Side-chain changes in a nanobody directed at LSm5

A phenylalanine was the only aromatic residue in the surface considered here, set in a largely nonpolar strand near a helix carrying both acidic and basic side chains. The target was U6 snRNA-associated Sm-like protein LSm5 from Chytriomycetaceae, and the binder was a 118-residue nanobody.

Target sequence: MASAPAGINSILPLELVDRCIGSKIWVIMKSDKEFTGTLLGFDDFVNMVLEDVTEYETTPEGRVATKLDQILLNGNNICMLIPGGEGPL

Starting nanobody: QVQLQESGGGLVQAGGSLRLSCAASGYTSSITRSGWYRQAPGKEREFVAAIYRDGELEYADSVKGRFTISRDNAKNTVYLQMNSLKPEDTAVYYCAAVVGLGIRYLYWGQGTQVTVSS

In silico complex, binder last:
Amino acid sequence: MASAPAGINSILPLELVDRCIGSKIWVIMKSDKEFTGTLLGFDDFVNMVLEDVTEYETTPEGRVATKLDQILLNGNNICMLIPGGEGPL
Amino acid sequence: QVQLQESGGGLVQAGGSLRLSCAASGYTSSITRSGWYRQAPGKEREFVAAIYRDGELEYADSVKGRFTISRDNAKNTVYLQMNSLKPEDTAVYYCAAVVGLGIRYLYWGQGTQVTVSS
């Protein structure tokens, strides 16, 4: 293989997020909360709107799951975004 | 705002073919990705196929080789050619478009029923 195509070496971070629109994702917050849900959209600050959401909170007794309809996640509080959306359980 | 209208759904025998259309209206120049999703009763909505503004294509593994997405920019219409249909392809098919270059948001059509009989 000669040189890698430019697209392989130039994947932009927002392109990764953009490709997740319409798909289930798993979001890990800086706090003890995690979310799974379908990504509907985002802005330049990666504030995200999700639907069909499950919120996970880790407690000493285990994980607690709560269903939510639609949420806005503040991009400033996001630690990790995982395409595929299976979540911690 | 973008409005999406699907057409072309219906009843077809297994092994048959259908072509779905999705006509877009409104701010169509801001669409960066168009695609198809489907939802069978009691199941989550799942990705089927997408076409990007630059022409890149994506397909779900379950439809590769059988479905083809295409676009007619003059008509602001996206097509899904579905060949070798199986009963498992029975679902409501939704057109979707991602709009915007900075703020990006997904818009859904109303859906069209596809039923594949055995």

All structures and effects were computed, and none was confirmed by experiment. Residues were numbered sequentially along each chain, not by an antibody scheme, and belong to the nanobody unless assigned to the target. Each step modified the best design so far and was compared with it. The starting nanobody could not be placed reliably on the target.

Step 1. With Y105→T and L106→E in CDR3, the predicted effect was negative. Two large, mostly nonpolar side chains gave way to a small polar one and an acid. Neither design had a dependable placement, so contacts could not explain the decline.

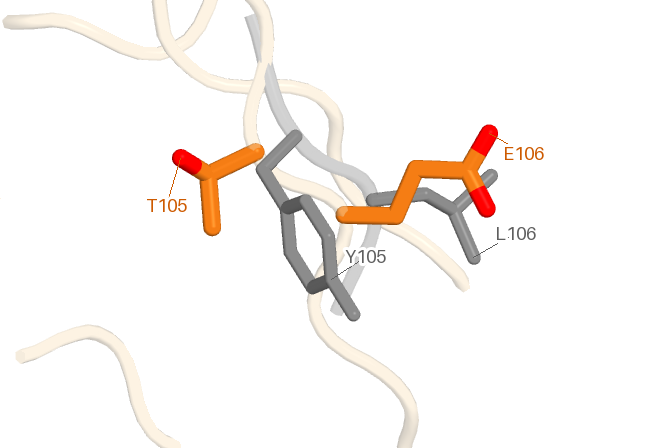
Y105→T and L106→E, with the old binder overlaid on the new pose and no target residue nearby; close-ups show old side chains gray, new ones orange and target residues blue. Only one of the repeated predictions is pictured each time, with dashes for its possible hydrogen bonds; the discussion ignores those that don't recur across predictions.

Step 2. Y52→E in CDR2, with R104→N and L106→W in CDR3, underperformed in silico. The changes made the loops more negative and enlarged position 106, and the binding mode stayed unresolved.

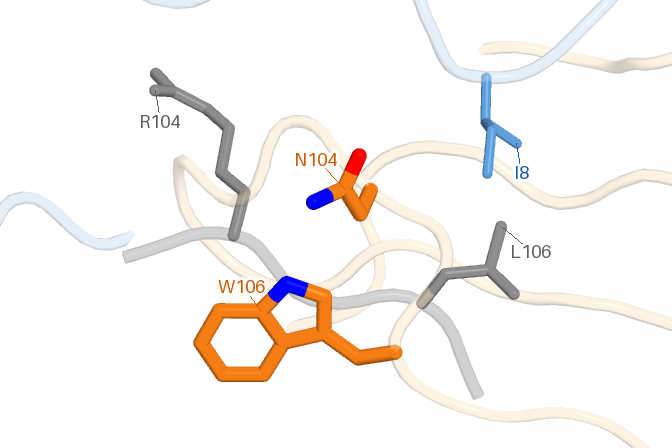
R104→N and L106→W near target I8, with the old binder overlaid on the new pose.

Step 3. After Y52→I and G102→A, the modelled interface deteriorated. CDR2 lost an aromatic ring and CDR3 a flexible glycine, but without a trustworthy complex neither could be blamed.

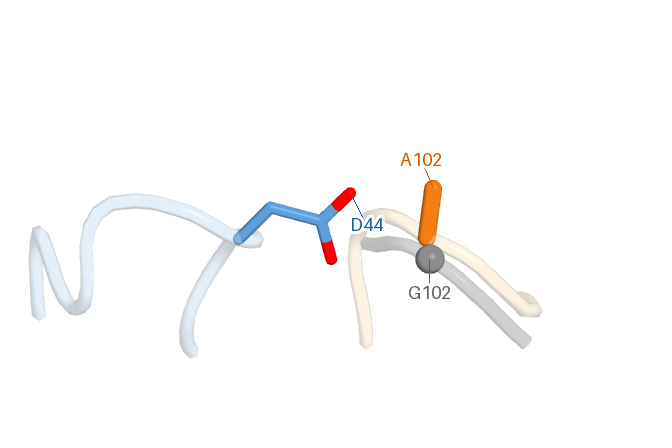
G102→A with target D44.

Step 4. Y52→F, E56→D and R104→Y were predicted to diminish binding. They removed a hydroxyl and shortened an acid in CDR2, and replaced a CDR3 charge with a ring. No reliable contacts emerged.

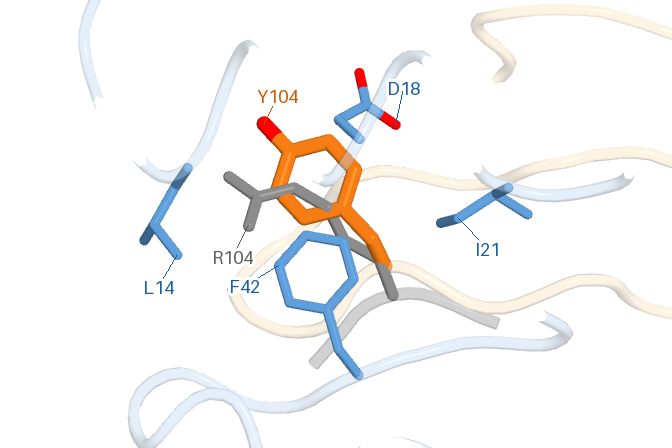
R104→Y with target L14, D18, I21 and F42.

Step 5. The combination of Y52→F, E56→S and L106→V underperformed in silico. All three side chains became smaller and CDR2 lost a negative charge, while the nanobody's position remained uncertain.

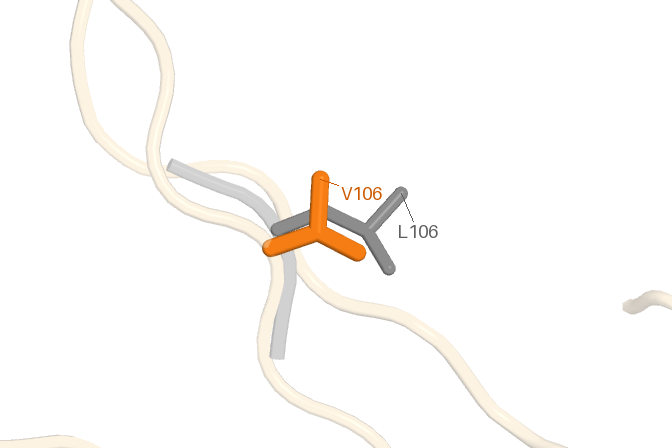
L106→V, with the old binder overlaid on the new pose and no target residue nearby.

Step 6. For R33→Q in CDR1, together with G102→A and R104→L, the predicted effect was negative. Two positive charges were removed, and again there was no credible interface to interpret.

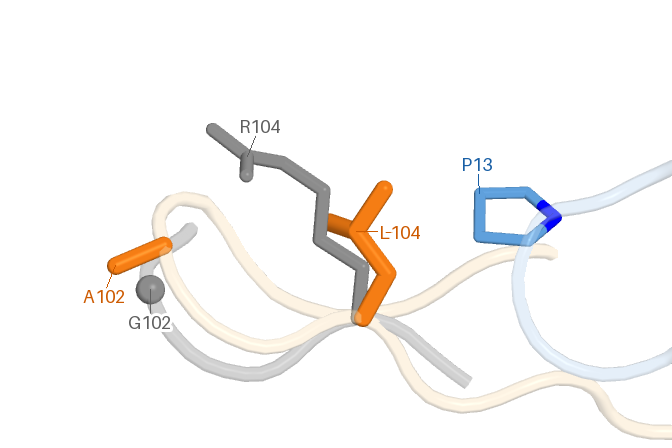
R104→L and G102→A near target P13, with the old binder overlaid on the new pose.

Step 7. Y105→H and L106→M were predicted to diminish binding. A smaller, more polar ring beside an unbranched nonpolar chain left the placement unsettled, and the starting sequence remained the best design so far.

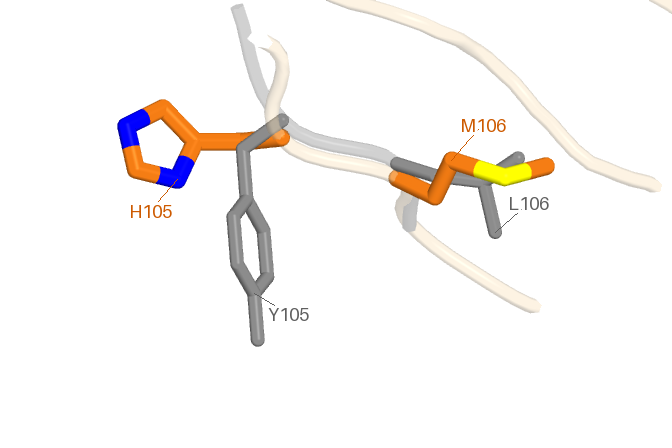
Y105→H and L106→M, with the old binder overlaid on the new pose and no target residue nearby.

Step 8. With R104→K and L106→I, the modelled interface improved greatly, and both changes were kept. A defined complex appeared where there had been none. K104 lay against target D18 and F42 and formed a salt bridge with the aspartate, while I106 rested on target I21 and L40. The backbones of K104 and I106 hydrogen-bonded to those of target F42 and L40, respectively, much as neighbouring β-strands pair. Isoleucine branches at its β-carbon and favors an extended backbone, which, with its nonpolar reach, may have suited this arrangement.

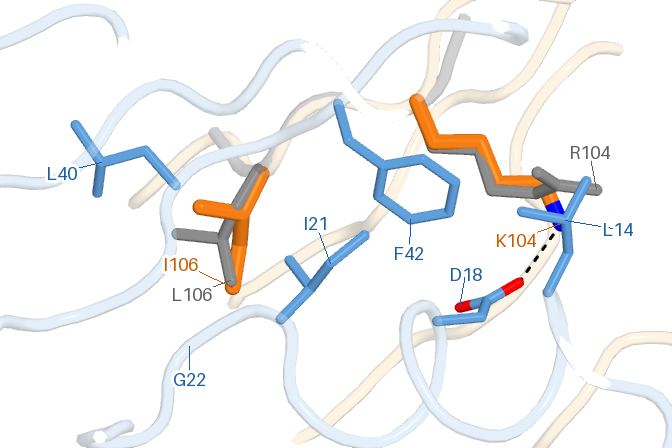
R104→K and L106→I with target L14, D18, I21, G22, L40 and F42.

Step 9. G100→R and K104→R in CDR3 outperformed the best design so far in silico and were carried forward. R104 reproduced the lysine's contacts, and R33 gained a salt bridge to target D18. Position 100 had no persistent target contact before or after, so any contribution was probably indirect. Because the complex survived the return to arginine, I106 seemed the likelier source of the previous gain.

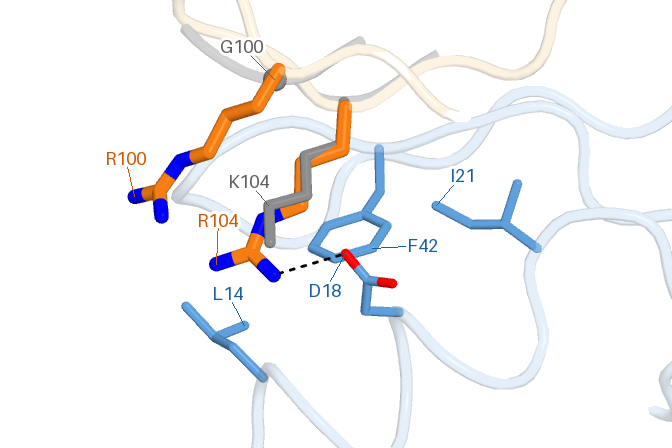
K104→R and G100→R with target L14, D18, I21 and F42.

Step 10. G102→L and I103→K were predicted to diminish binding sharply. G102 had only grazed target D44, and I103 had lain against target D43; afterwards the complex was no longer well defined. A lysine near these acids might have seemed complementary, but losing the nonpolar side chain, or the glycine's backbone freedom, may have mattered more.

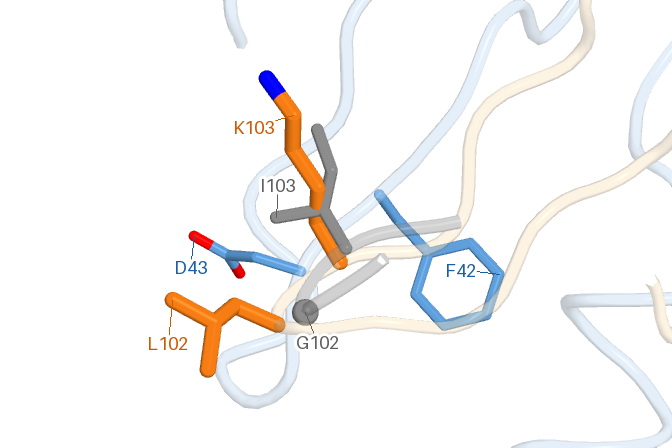
I103→K and G102→L with target F42 and D43.

Step 11. With R33→Q, E56→R and R104→I, the predicted effect was strongly negative, and the placement became unreliable. Both arginines had formed salt bridges with target D18, and R33 had also hydrogen-bonded to the backbone of target D18 and I21. E56 had paired with target R19. The changes stripped the aspartate of these partners and reversed a charge facing the target arginine, a plausible joint cause.

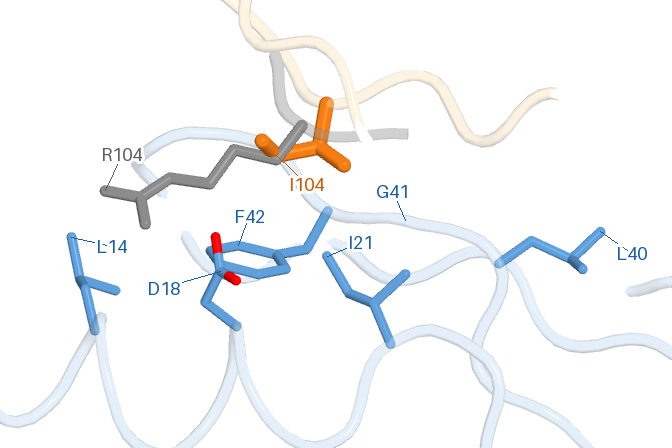
R104→I overlaid on the earlier pose, with target L14, D18, I21 and L40 to F42.

Step 12. Y52→W, I103→M and R104→K were predicted to boost binding, and all were retained. Y52 had touched target R19 alone, whereas the broader tryptophan also covered target D18. The flexible M103 extended the isoleucine's contact with target D43 to G41 and F42. K104 kept the salt bridge and backbone hydrogen bond but no longer leaned on target F42. R33 lost its salt bridge, and Y105 its contact with target G41. Wider coverage at 52 and 103 may have outweighed these losses, though no change was tested alone.

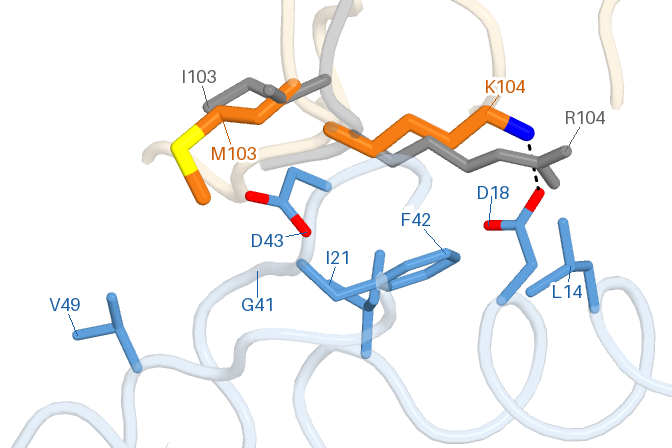
R104→K and I103→M with target L14, D18, I21, G41 to D43 and V49.

Step 13. On introducing W52→R, Y105→N and I106→Y, the modelled interface deteriorated severely. W52 had covered target D18 and R19, Y105 had rested on target L40 and V49, and I106 on target I21 and L40. No dependable complex remained, perhaps because a positive charge replaced the ring beside target R19 just as the nonpolar fit along the strand was disturbed.

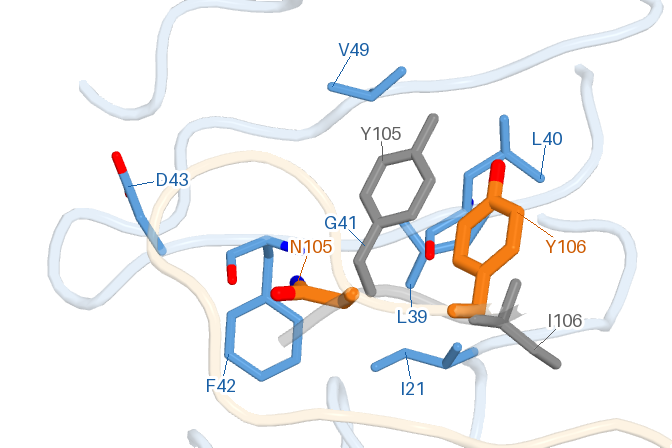
I106→Y and Y105→N overlaid on the earlier pose, with target I21, L39 to D43 and V49.

Step 14. W52→Y and E58→K in CDR2 underperformed by a wide margin in silico. E58 had formed a salt bridge with target R19, and K58 put a like charge beside it. The nanobody shifted: Y52 held no steady contact, E56 lost its bridge to target R19, and R33 lost its hydrogen bond to target I21. R33 regained its bridge to target D18 and Y105 its contact with target G41, without making up the loss. Since tyrosine had been tolerated at 52 earlier, the charge reversal was the likelier cause.

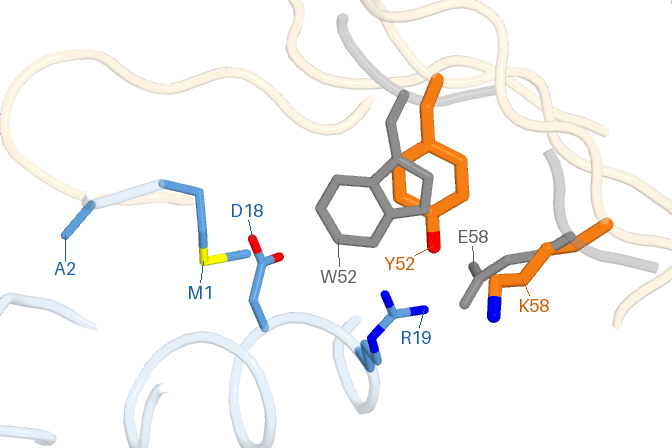
E58→K and W52→Y with target M1, A2, D18 and R19.

Step 15. Y59→L in CDR2 and I106→N had a strongly negative predicted effect and left the binding mode unresolved. Y59 had made no lasting target contact, so suspicion fell mainly on N106, whose polar amide would poorly replace isoleucine against target I21 and L40.

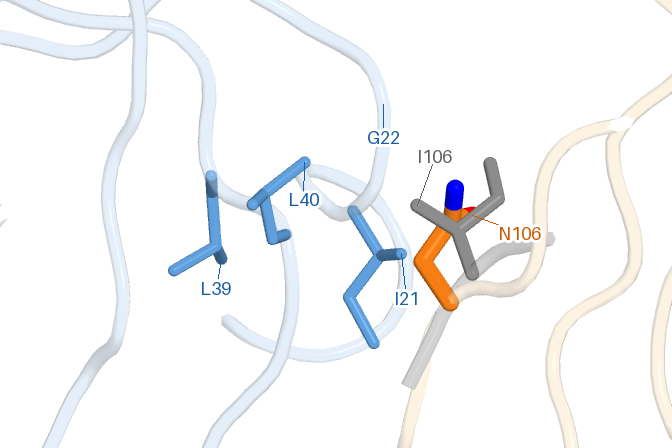
I106→N with target I21, G22, L39 and L40.

Step 16. K104→L and I106→F were predicted to diminish binding greatly, and the nanobody lost its defined position. Leucine could not replace the salt bridge to target D18, and a phenyl ring may have been too bulky beside target I21 and L40. Either could also have disturbed the backbone pairing.

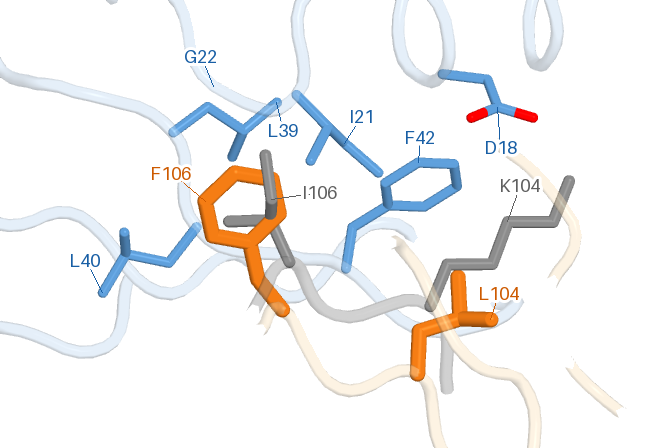
K104→L and I106→F overlaid on the earlier pose, with target D18, I21, G22, L39, L40 and F42.

Step 17. With E56→D and M103→W, the predicted effect was essentially neutral, and neither change was kept. W103 preserved the methionine's contacts and also reached target N47, M48, V49 and L72, while Y105 regained target G41. The shorter D56 gave up the salt bridge to target R19, along with an unfavorable approach to target E15. Gains and losses may have cancelled.

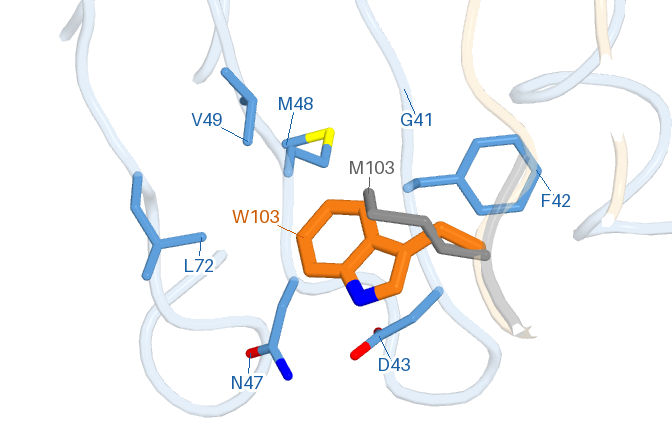
M103→W with target G41 to D43, N47 to V49 and L72.

Step 18. After R33→L and E56→N, the modelled interface deteriorated markedly, leaving no reliable placement. Leucine could not supply the arginine's hydrogen bonds to the backbone of target D18 and I21, and asparagine lacked the charge to pair with target R19. The E56 bridge had been lost in step 17 without collapse, albeit alongside W103, which pointed tentatively to R33.

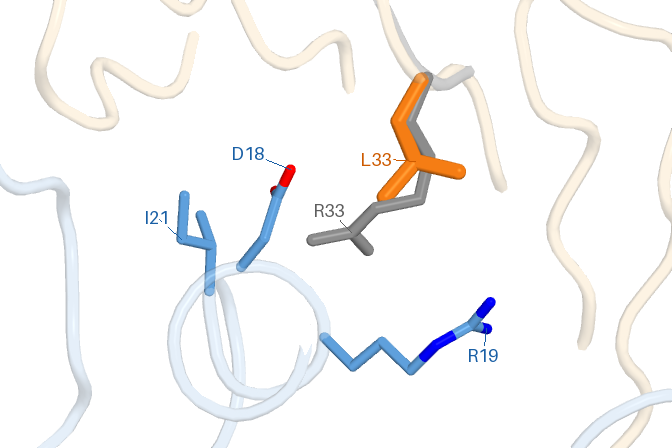
R33→L overlaid on the earlier pose, with target D18, R19 and I21.

The best design overall was that of step 12, differing from the start by Y52→W, G100→R, I103→M, R104→K and L106→I. It far outperformed the start in silico, although its predicted interface was only moderately confident.

Final nanobody: QVQLQESGGGLVQAGGSLRLSCAASGYTSSITRSGWYRQAPGKEREFVAAIWRDGELEYADSVKGRFTISRDNAKNTVYLQMNSLKPEDTAVYYCAAVVRLGMKYIYWGQGTQVTVSS

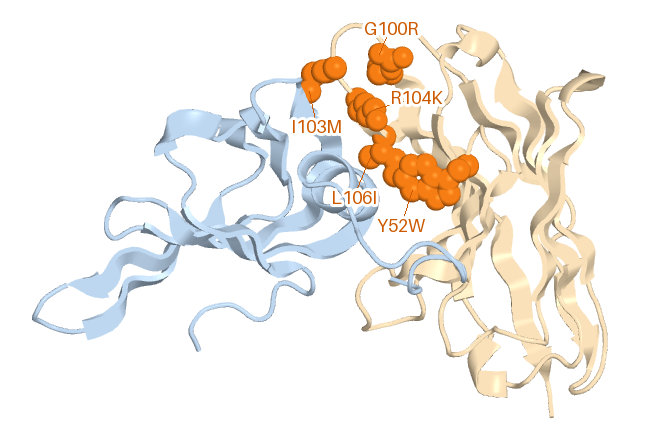
The final complex, with the target pale blue, the nanobody pale orange and side chains differing from the start as orange spheres.

The predictions favored a CDR3 paired backbone to backbone with target L40 and F42. Along it, they favored isoleucine at 106 against target I21 and L40, tyrosine at 105 over target L40 and V49, lysine or arginine at 104 for target D18, and a sizeable nonpolar residue at 103. At the target helix, they favored R33 as a hydrogen-bond donor to the backbone, an aromatic at 52, and glutamates at 56 and 58 facing target R19. V98 added contact with target I21, framework Y37 and W108 met target G22, and framework E44 paired with target K24.

The predictions argued against positive charges near target R19, uncharged residues at 33 or 104, and polar or aromatic residues at 106, where even leucine appeared inferior. Because every step combined changes, each single-position preference remained an inference.